A phenylalanine, flanked by leucines and arginines, was the only aromatic residue at the site on our target, a Mor transcription activator domain-containing protein from Pseudomonadota.

Here is the target: MALADTRLLERLIGREALETLIQTCGGLSIPIPKHTPLSGPLCDLPLPAQEALVRFYGGTELYVPKCDGARREAIHARIRAEYDAGARVQDLARRYGYTERHIYNILGRLPEPDLNGTLF

And here is the starting minibinder, 65 residues long: SAAEDEEFLKEVAADAYREYRRRGMSKSEIRRNARAYIRKVARFFGFSESIVRAAFRLLERLLAQ

Modelled complex:
């Protein structure tokens, strides 16, 4: 019954949380309780993402799509193009719903988290 | 922006149409269920009635094909 449109899920929880959800739970039907915090495979999502799932899907089952590859790669390609055109990583992170670290990963520029947050 | 919200809700409408058709719903069932879903999404995000009506117009075009 509950529709699992990746565009809707992305707007509800953000791109990074959606990718985590698909990676962890793709192809599964998961009951969404009426209250946070969520348990099982959903407990690792950021709390705001958990709250959005509860608000929209609470009391229903959510089918998590097994694959989102073409849309994800189109979004990543757009991020790379905007970066090449001069967009700042901070602005890309906010616009697309990723952390700055994740934007660096998409660009192939991910700083190592245990070494050098300040070198660049 | 209102234009981005309209595009998003129209995509929601198209996705609902395709899924309900895949489930074997009749045209009247698709209209009823898709309109309810579109309104649920619009209420959740606070979209205006003009955006809802644009999504309903797209839904009617899909049902007519």
């Amino acid at each position: 019954m509950a529709l699992a449109d990746t565009r809707l899920l992305e707007r509800l929880i953000g791109r990074e949380a959606l990718e985590t959800l698909i990676q962890t739970c793709g192809g599964l039907s998961i009951p969404i309780p009426k209250h946070t915090p969520l348990s099982g495979p959903l407990c690792d999502l950021p709390l705001p993402a958990q709250e959005a799932l509860v608000r929209f899907y609470g009391g229903t089952e959510l089918y998590v799509p097994k694959c989102d590859g073409a849309r994800r790669e189109a979004i990543h390609a757009r991020i790379r193009a905007e970066y090449d055109a001069g967009a700042r990583v901070q602005d890309l992170a906010r616009r697309y719903g990723y952390t700055e670290r994740h934007i660096y990963n998409i660009l192939g520029r991910l700083p190592e988290p245990d070494l050098n947050g300040t070198l660049f | 922006s209102a234009a981005e919200d309209e595009e998003f809700l129209k995509e929601v409408a198209a996705d609902a149409y395709r899924e309900y058709r895949r489930r074997g719903m009749s045209k009247s069932e698709i209209r009823r269920n898709a309109r309810a879903y579109i309104r649920k999404v619009a209420r959740f995000f606070g979209f205006s009635e003009s955006i809802v009506r644009a999504a309903f117009r797209l839904l009617e075009r899909l049902l007519a094909q």

Every structure was computed, as was every verdict on whether binding rose, fell or held; nothing was measured. The binder's first helix lay along the target's L3, D5, R7 and R11, while its second faced the target's L8, L12 and that phenylalanine, F56. Each variant was made from the best design so far, which I'll call the parent.

We begin in the first helix with Y20I, where the tyrosine had rested on target L3. For this variant, the interface was predicted to bind about as well, so the parent stayed. The binder shifted and isoleucine met target M1, perhaps trading one contact for another.

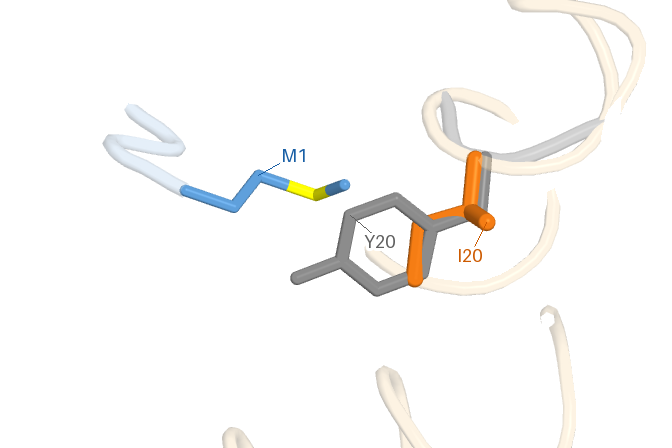
Y20I near target M1, with the parent overlaid on the new pose, the old side chain gray, the new one orange and the target residue blue. Here and below, any dashes link polar atoms that lie close in one sampled model; the text follows the consensus of the predictions, so the two can differ.

Next came F8L with F45Y. Both phenylalanines had touched the target's L8 and R11. Upon these changes, the complex was predicted to form far less readily. No reliable pose emerged. A smaller side chain at 8 or a hydroxyl at 45 may have spoiled the packing.

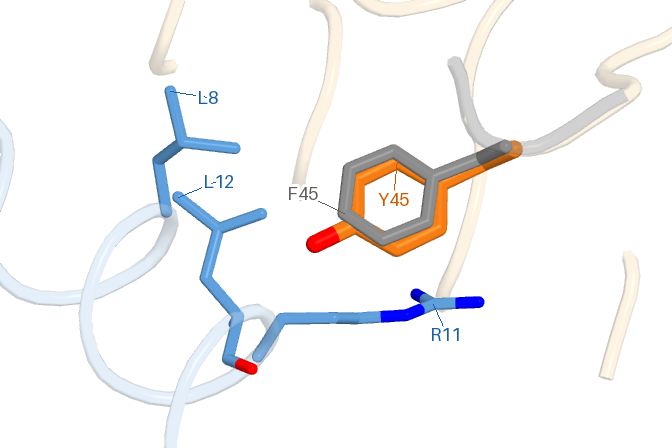
F45Y beside target L8, R11 and L12.

F44V replaced a second-helix ring that lay against the target's L12, R55 and F56. Versus the parent, it was predicted to bind worse, and its placement was uncertain. Valine was probably too short to span that patch.

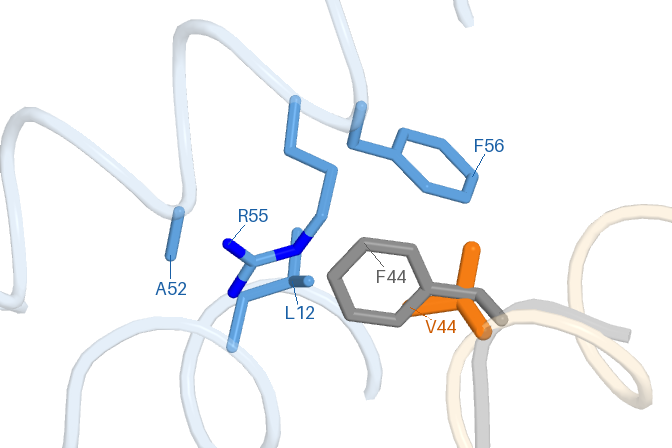
F44V among target L12, A52, R55 and F56.

D15Y and V41W changed an aspartate paired with target R7 and a valine touching target F56. In the prediction, this form performed far worse than the parent. It had no dependable pose, so crowding by either large ring is only a guess.

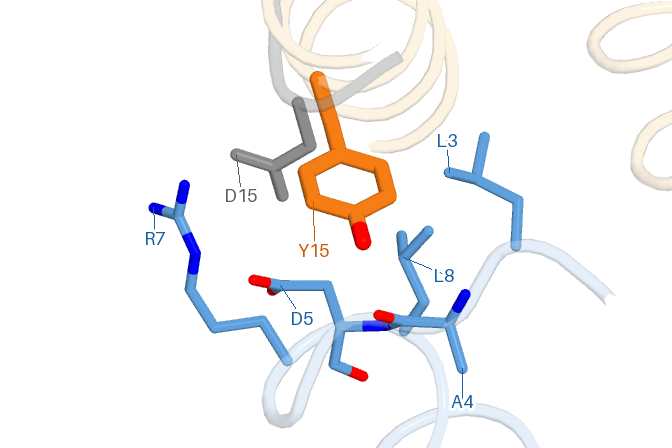
D15Y near target D5, R7 and L8.

Then F8E was paired with K40L. The ring had lain against the target's R7, L8 and R11, and the second-helix lysine had hydrogen-bonded to the backbone of target F56. For this variant, modelled binding was far worse, with no clear pose. Despite the nearby arginines, glutamate may have been a poor substitute for a nonpolar ring, though either change could have been responsible.

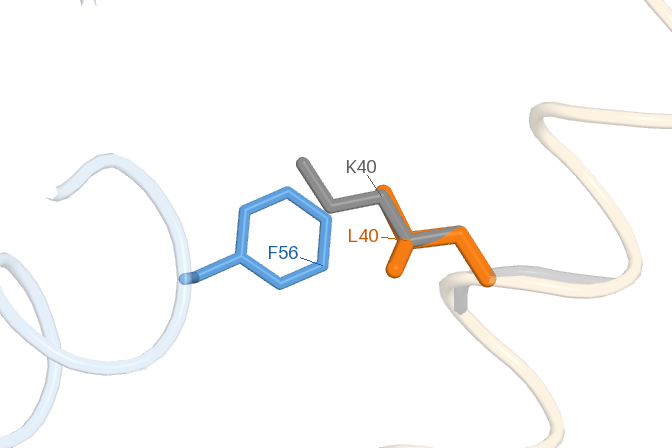
K40L beside target F56, overlaid on the parent's pose.

R23L and F47Q altered an arginine grazing the target's M1 and L3, and a loop phenylalanine resting on target R11. With them, the complex was expected to form less readily. Leucine found no lasting contact and glutamine only brushed target R11, so lost packing may explain the drop.

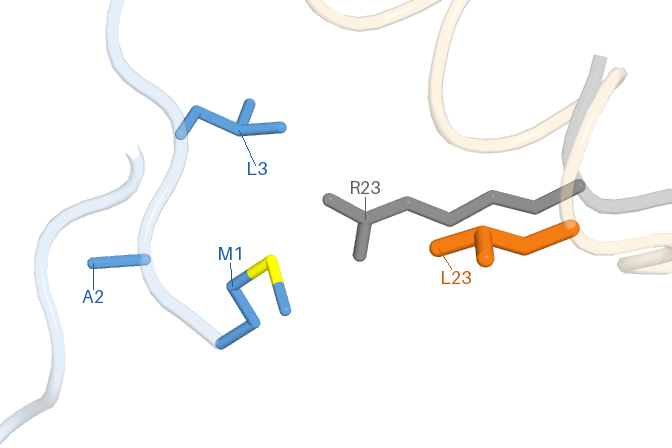
R23L near target M1, A2 and L3.

What about K40Y, at the lysine that held target F56? Versus the parent, it was predicted to bind about equally well, and was not kept. Tyrosine preserved both the packing and the backbone hydrogen bond, suggesting that the positive charge was dispensable.

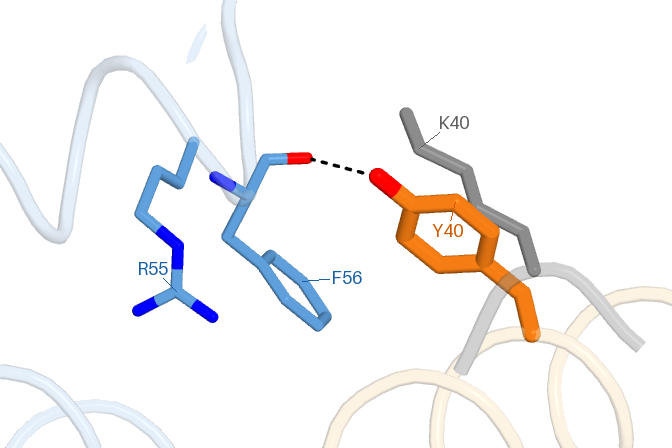
K40Y beside target R55 and F56.

F44Y and F45K changed the neighbouring rings that shared target L12. This form's computed performance fell far below the parent's, and no pose could be trusted. Putting a hydroxyl and a charge against leucines may have been costly, since both prefer water.

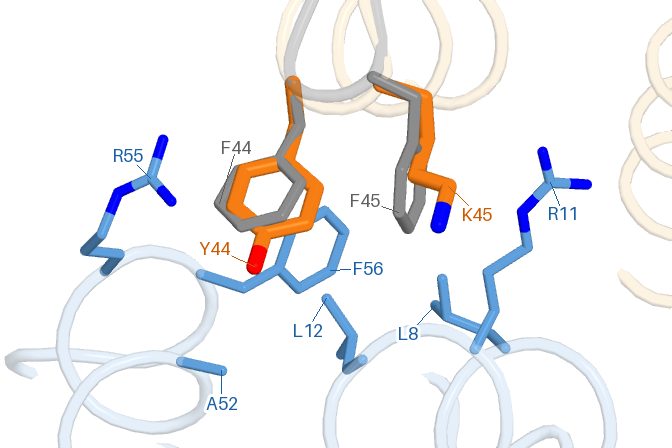
F44Y and F45K near target L8, L12 and F56, overlaid on the parent's pose.

D5W and K40W put tryptophans in place of the binder's salt bridge to target R11 and its lysine at target F56. Here the interface was predicted to bind far worse. Without a reliable structure, I can't separate the lost charge pair from the added bulk.

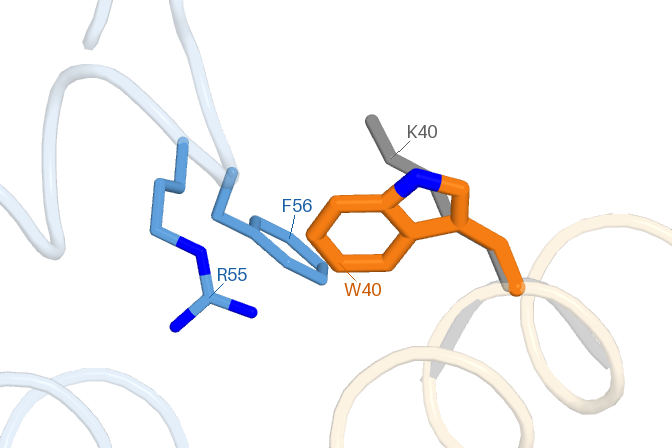
K40W beside target R55 and F56, overlaid on the parent's pose.

E11D shortened a first-helix acid paired with target R7. Upon this change, the modelled complex formed about as readily, and the parent stayed. Aspartate kept the salt bridge, so either length seemed to serve, although binder F47 lost its contact with target R11.

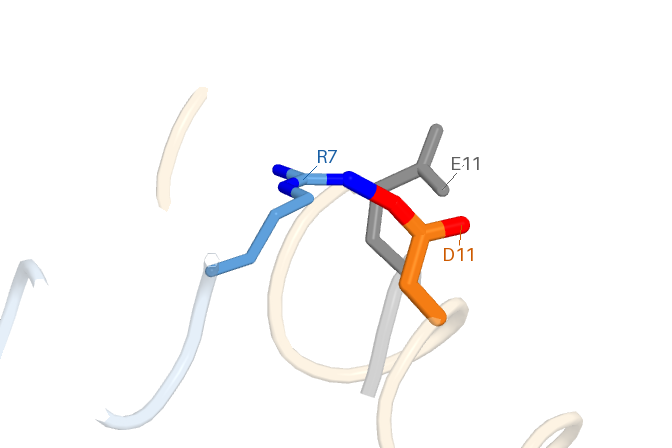
E11D beside target R7.

Y37H came with F47W. The second-helix tyrosine had touched the target's L3 and F56, and the loop ring its R11. The pair was predicted to bind better than the parent, and took its place. In a shifted pose, histidine retained target L3, tryptophan covered target R11, and binder F45 left target L8. Those contacts don't readily explain the gain.

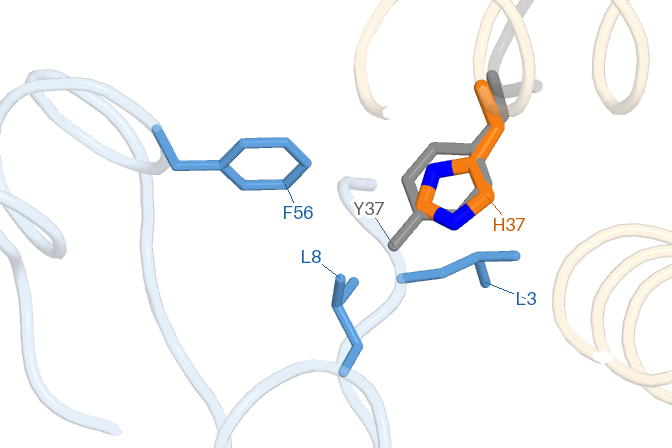
Y37H among target L3, L8 and F56.

On that parent, K40I and F44W changed the lysine bonded to target F56 and the ring set among the target's L12, A52, R55 and F56. This form was predicted to perform far worse, and had no settled pose. Isoleucine's side chain cannot hydrogen-bond, and tryptophan may have overfilled the patch.

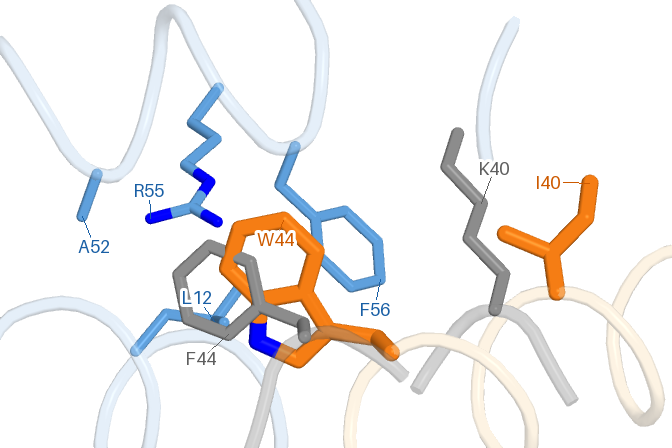
F44W and K40I near target L12, A52, R55 and F56.

K40I also appeared alongside H37I, which replaced the histidine on target L3. For this variant, computed binding was far worse and the placement unclear. The lysine's hydrogen bond may have been missed, or two beta-branched residues may have strained the helix.

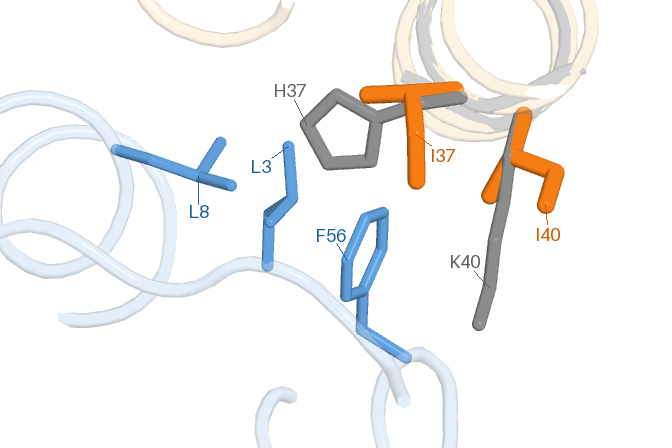
H37I and K40I near target L3, L8 and F56, overlaid on the parent's pose.

Back in the first helix, D15N changed an aspartate lying close to the target's own D5. Upon this change, the complex was predicted to form more readily, giving us a new parent. The pose moved, and asparagine touched and hydrogen-bonded to target D5. The neutral amide probably turned a repulsion into an attraction.

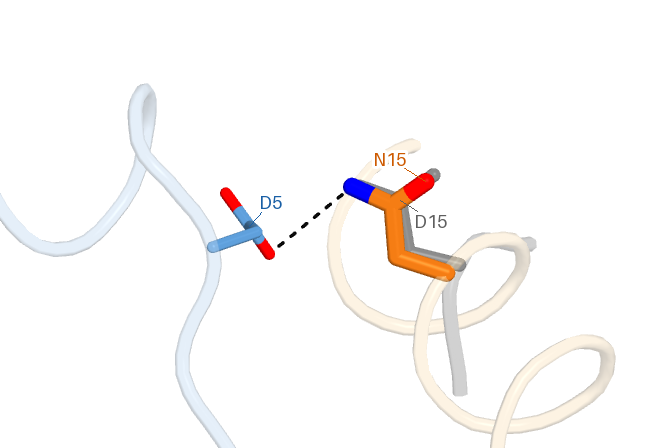
D15N beside target D5.

R23W and H37W replaced the arginine skimming the target's first residues and the histidine, which now touched target L3 and F56. Versus the parent, predicted binding was about equal, so neither was kept. Both tryptophans packed around target L3, and further contacts appeared elsewhere. More contact alone was apparently not enough.

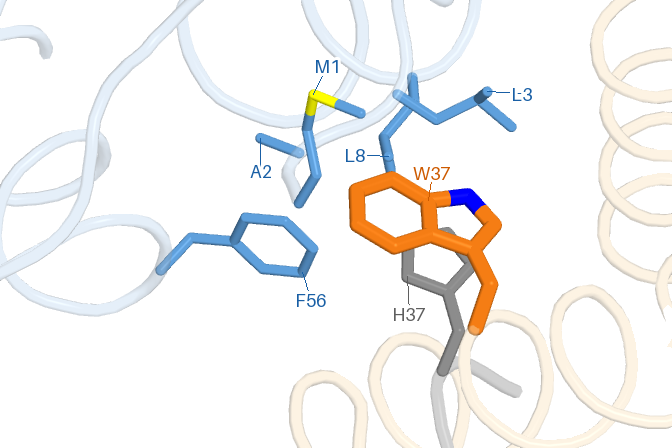
H37W among target M1, A2, L3, L8 and F56.

K40L then came alone, at the lysine bonded to the backbone of target F56. This form was expected to perform worse than the parent. Leucine still touched that residue but lost the hydrogen bond, and a new one from binder H37 to the backbone of target L3 did not compensate. Recall that tyrosine kept the bond at 40 and held level: the bond probably mattered.

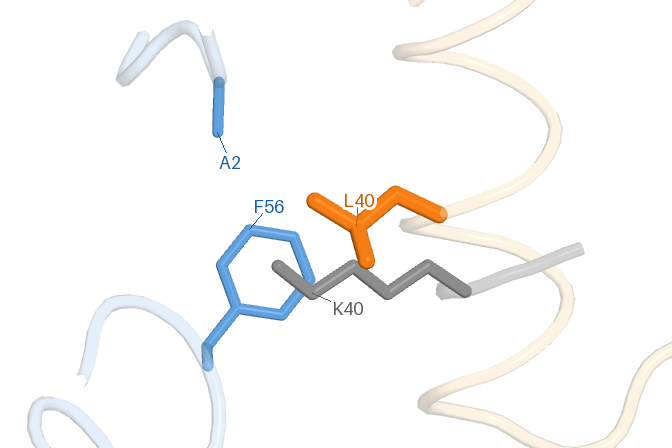
K40L with target A2 and F56.

Y20L changed the tyrosine on target L3, while W47F returned the loop residue on target R11 to phenylalanine. For this variant, the interface was predicted to bind better, and both changes were carried forward. Each position kept its partner. Leucine may have fitted target L3 more snugly, but neither change was tested alone.

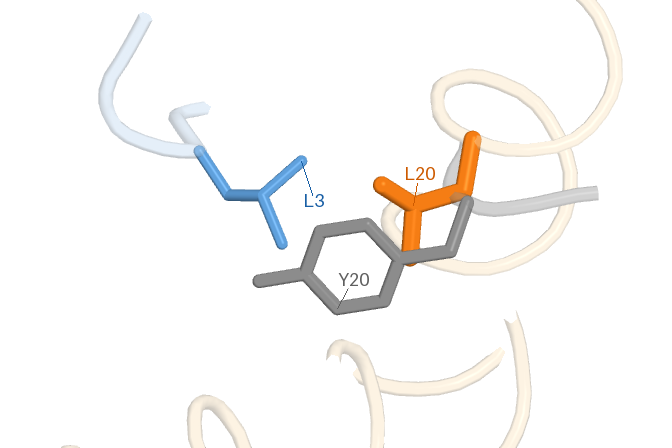
Y20L beside target L3.

N15R and H37M replaced the asparagine bonded to target D5 and the histidine against target L3 and F56. With these changes, the modelled complex formed far less readily. Methionine kept both partners, and arginine made a salt bridge to target D5 but sat close to target R7. That repulsion may have hurt, as may the loss of binder R23's hydrogen bond to the backbone of target M1.

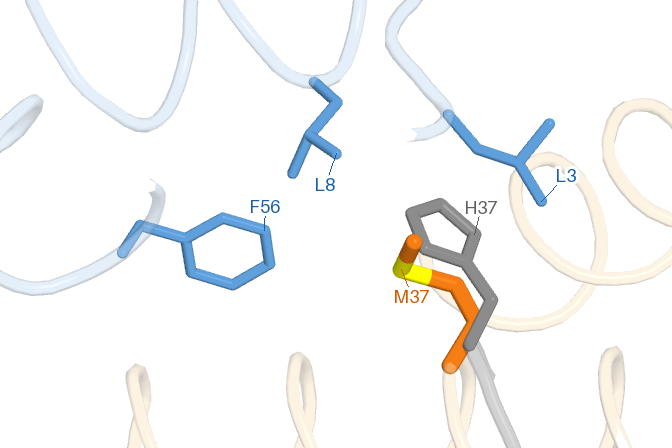
H37M among target L3, L8 and F56.

The best design therefore carried D15N, Y20L and Y37H, and was predicted to bind far better than the start, with a confidently modelled interface.

Here is its sequence: SAAEDEEFLKEVAANAYRELRRRGMSKSEIRRNARAHIRKVARFFGFSESIVRAAFRLLERLLAQ

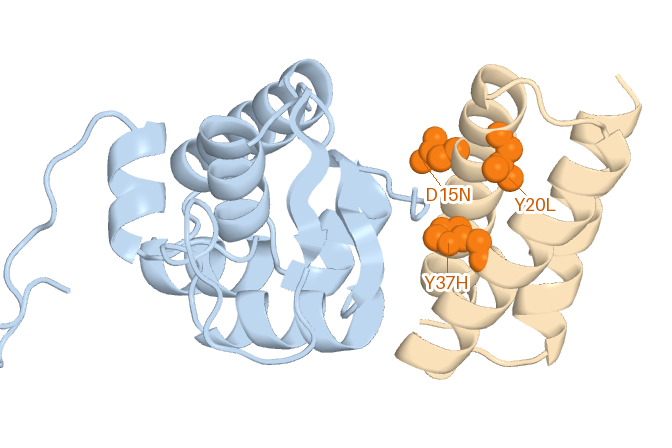
The final complex, with the target pale blue, the binder pale orange and the side chains changed from the start as orange spheres.

So what does this target want? The predictions favored a nonpolar core on the binder, with phenylalanines at 8, 44 and 45 and a compact valine at 41, covering the target's L8, L12 and F56. Around it, they favored a neutral hydrogen-bonding residue at 15, and a side chain at 40 able to bond to the backbone of target F56. The best design also kept acids at 5 and 11 for the target's arginines, an aromatic at 47, and leucine at 20 and histidine at 37 against target L3, though much of this evidence came from paired changes.

The predictions argued against shrinking binder F44 or giving up the hydrogen bond at 40. More tentatively, they also disfavored charges in the core, and either charge at 15, where the target offered an acid and a base side by side.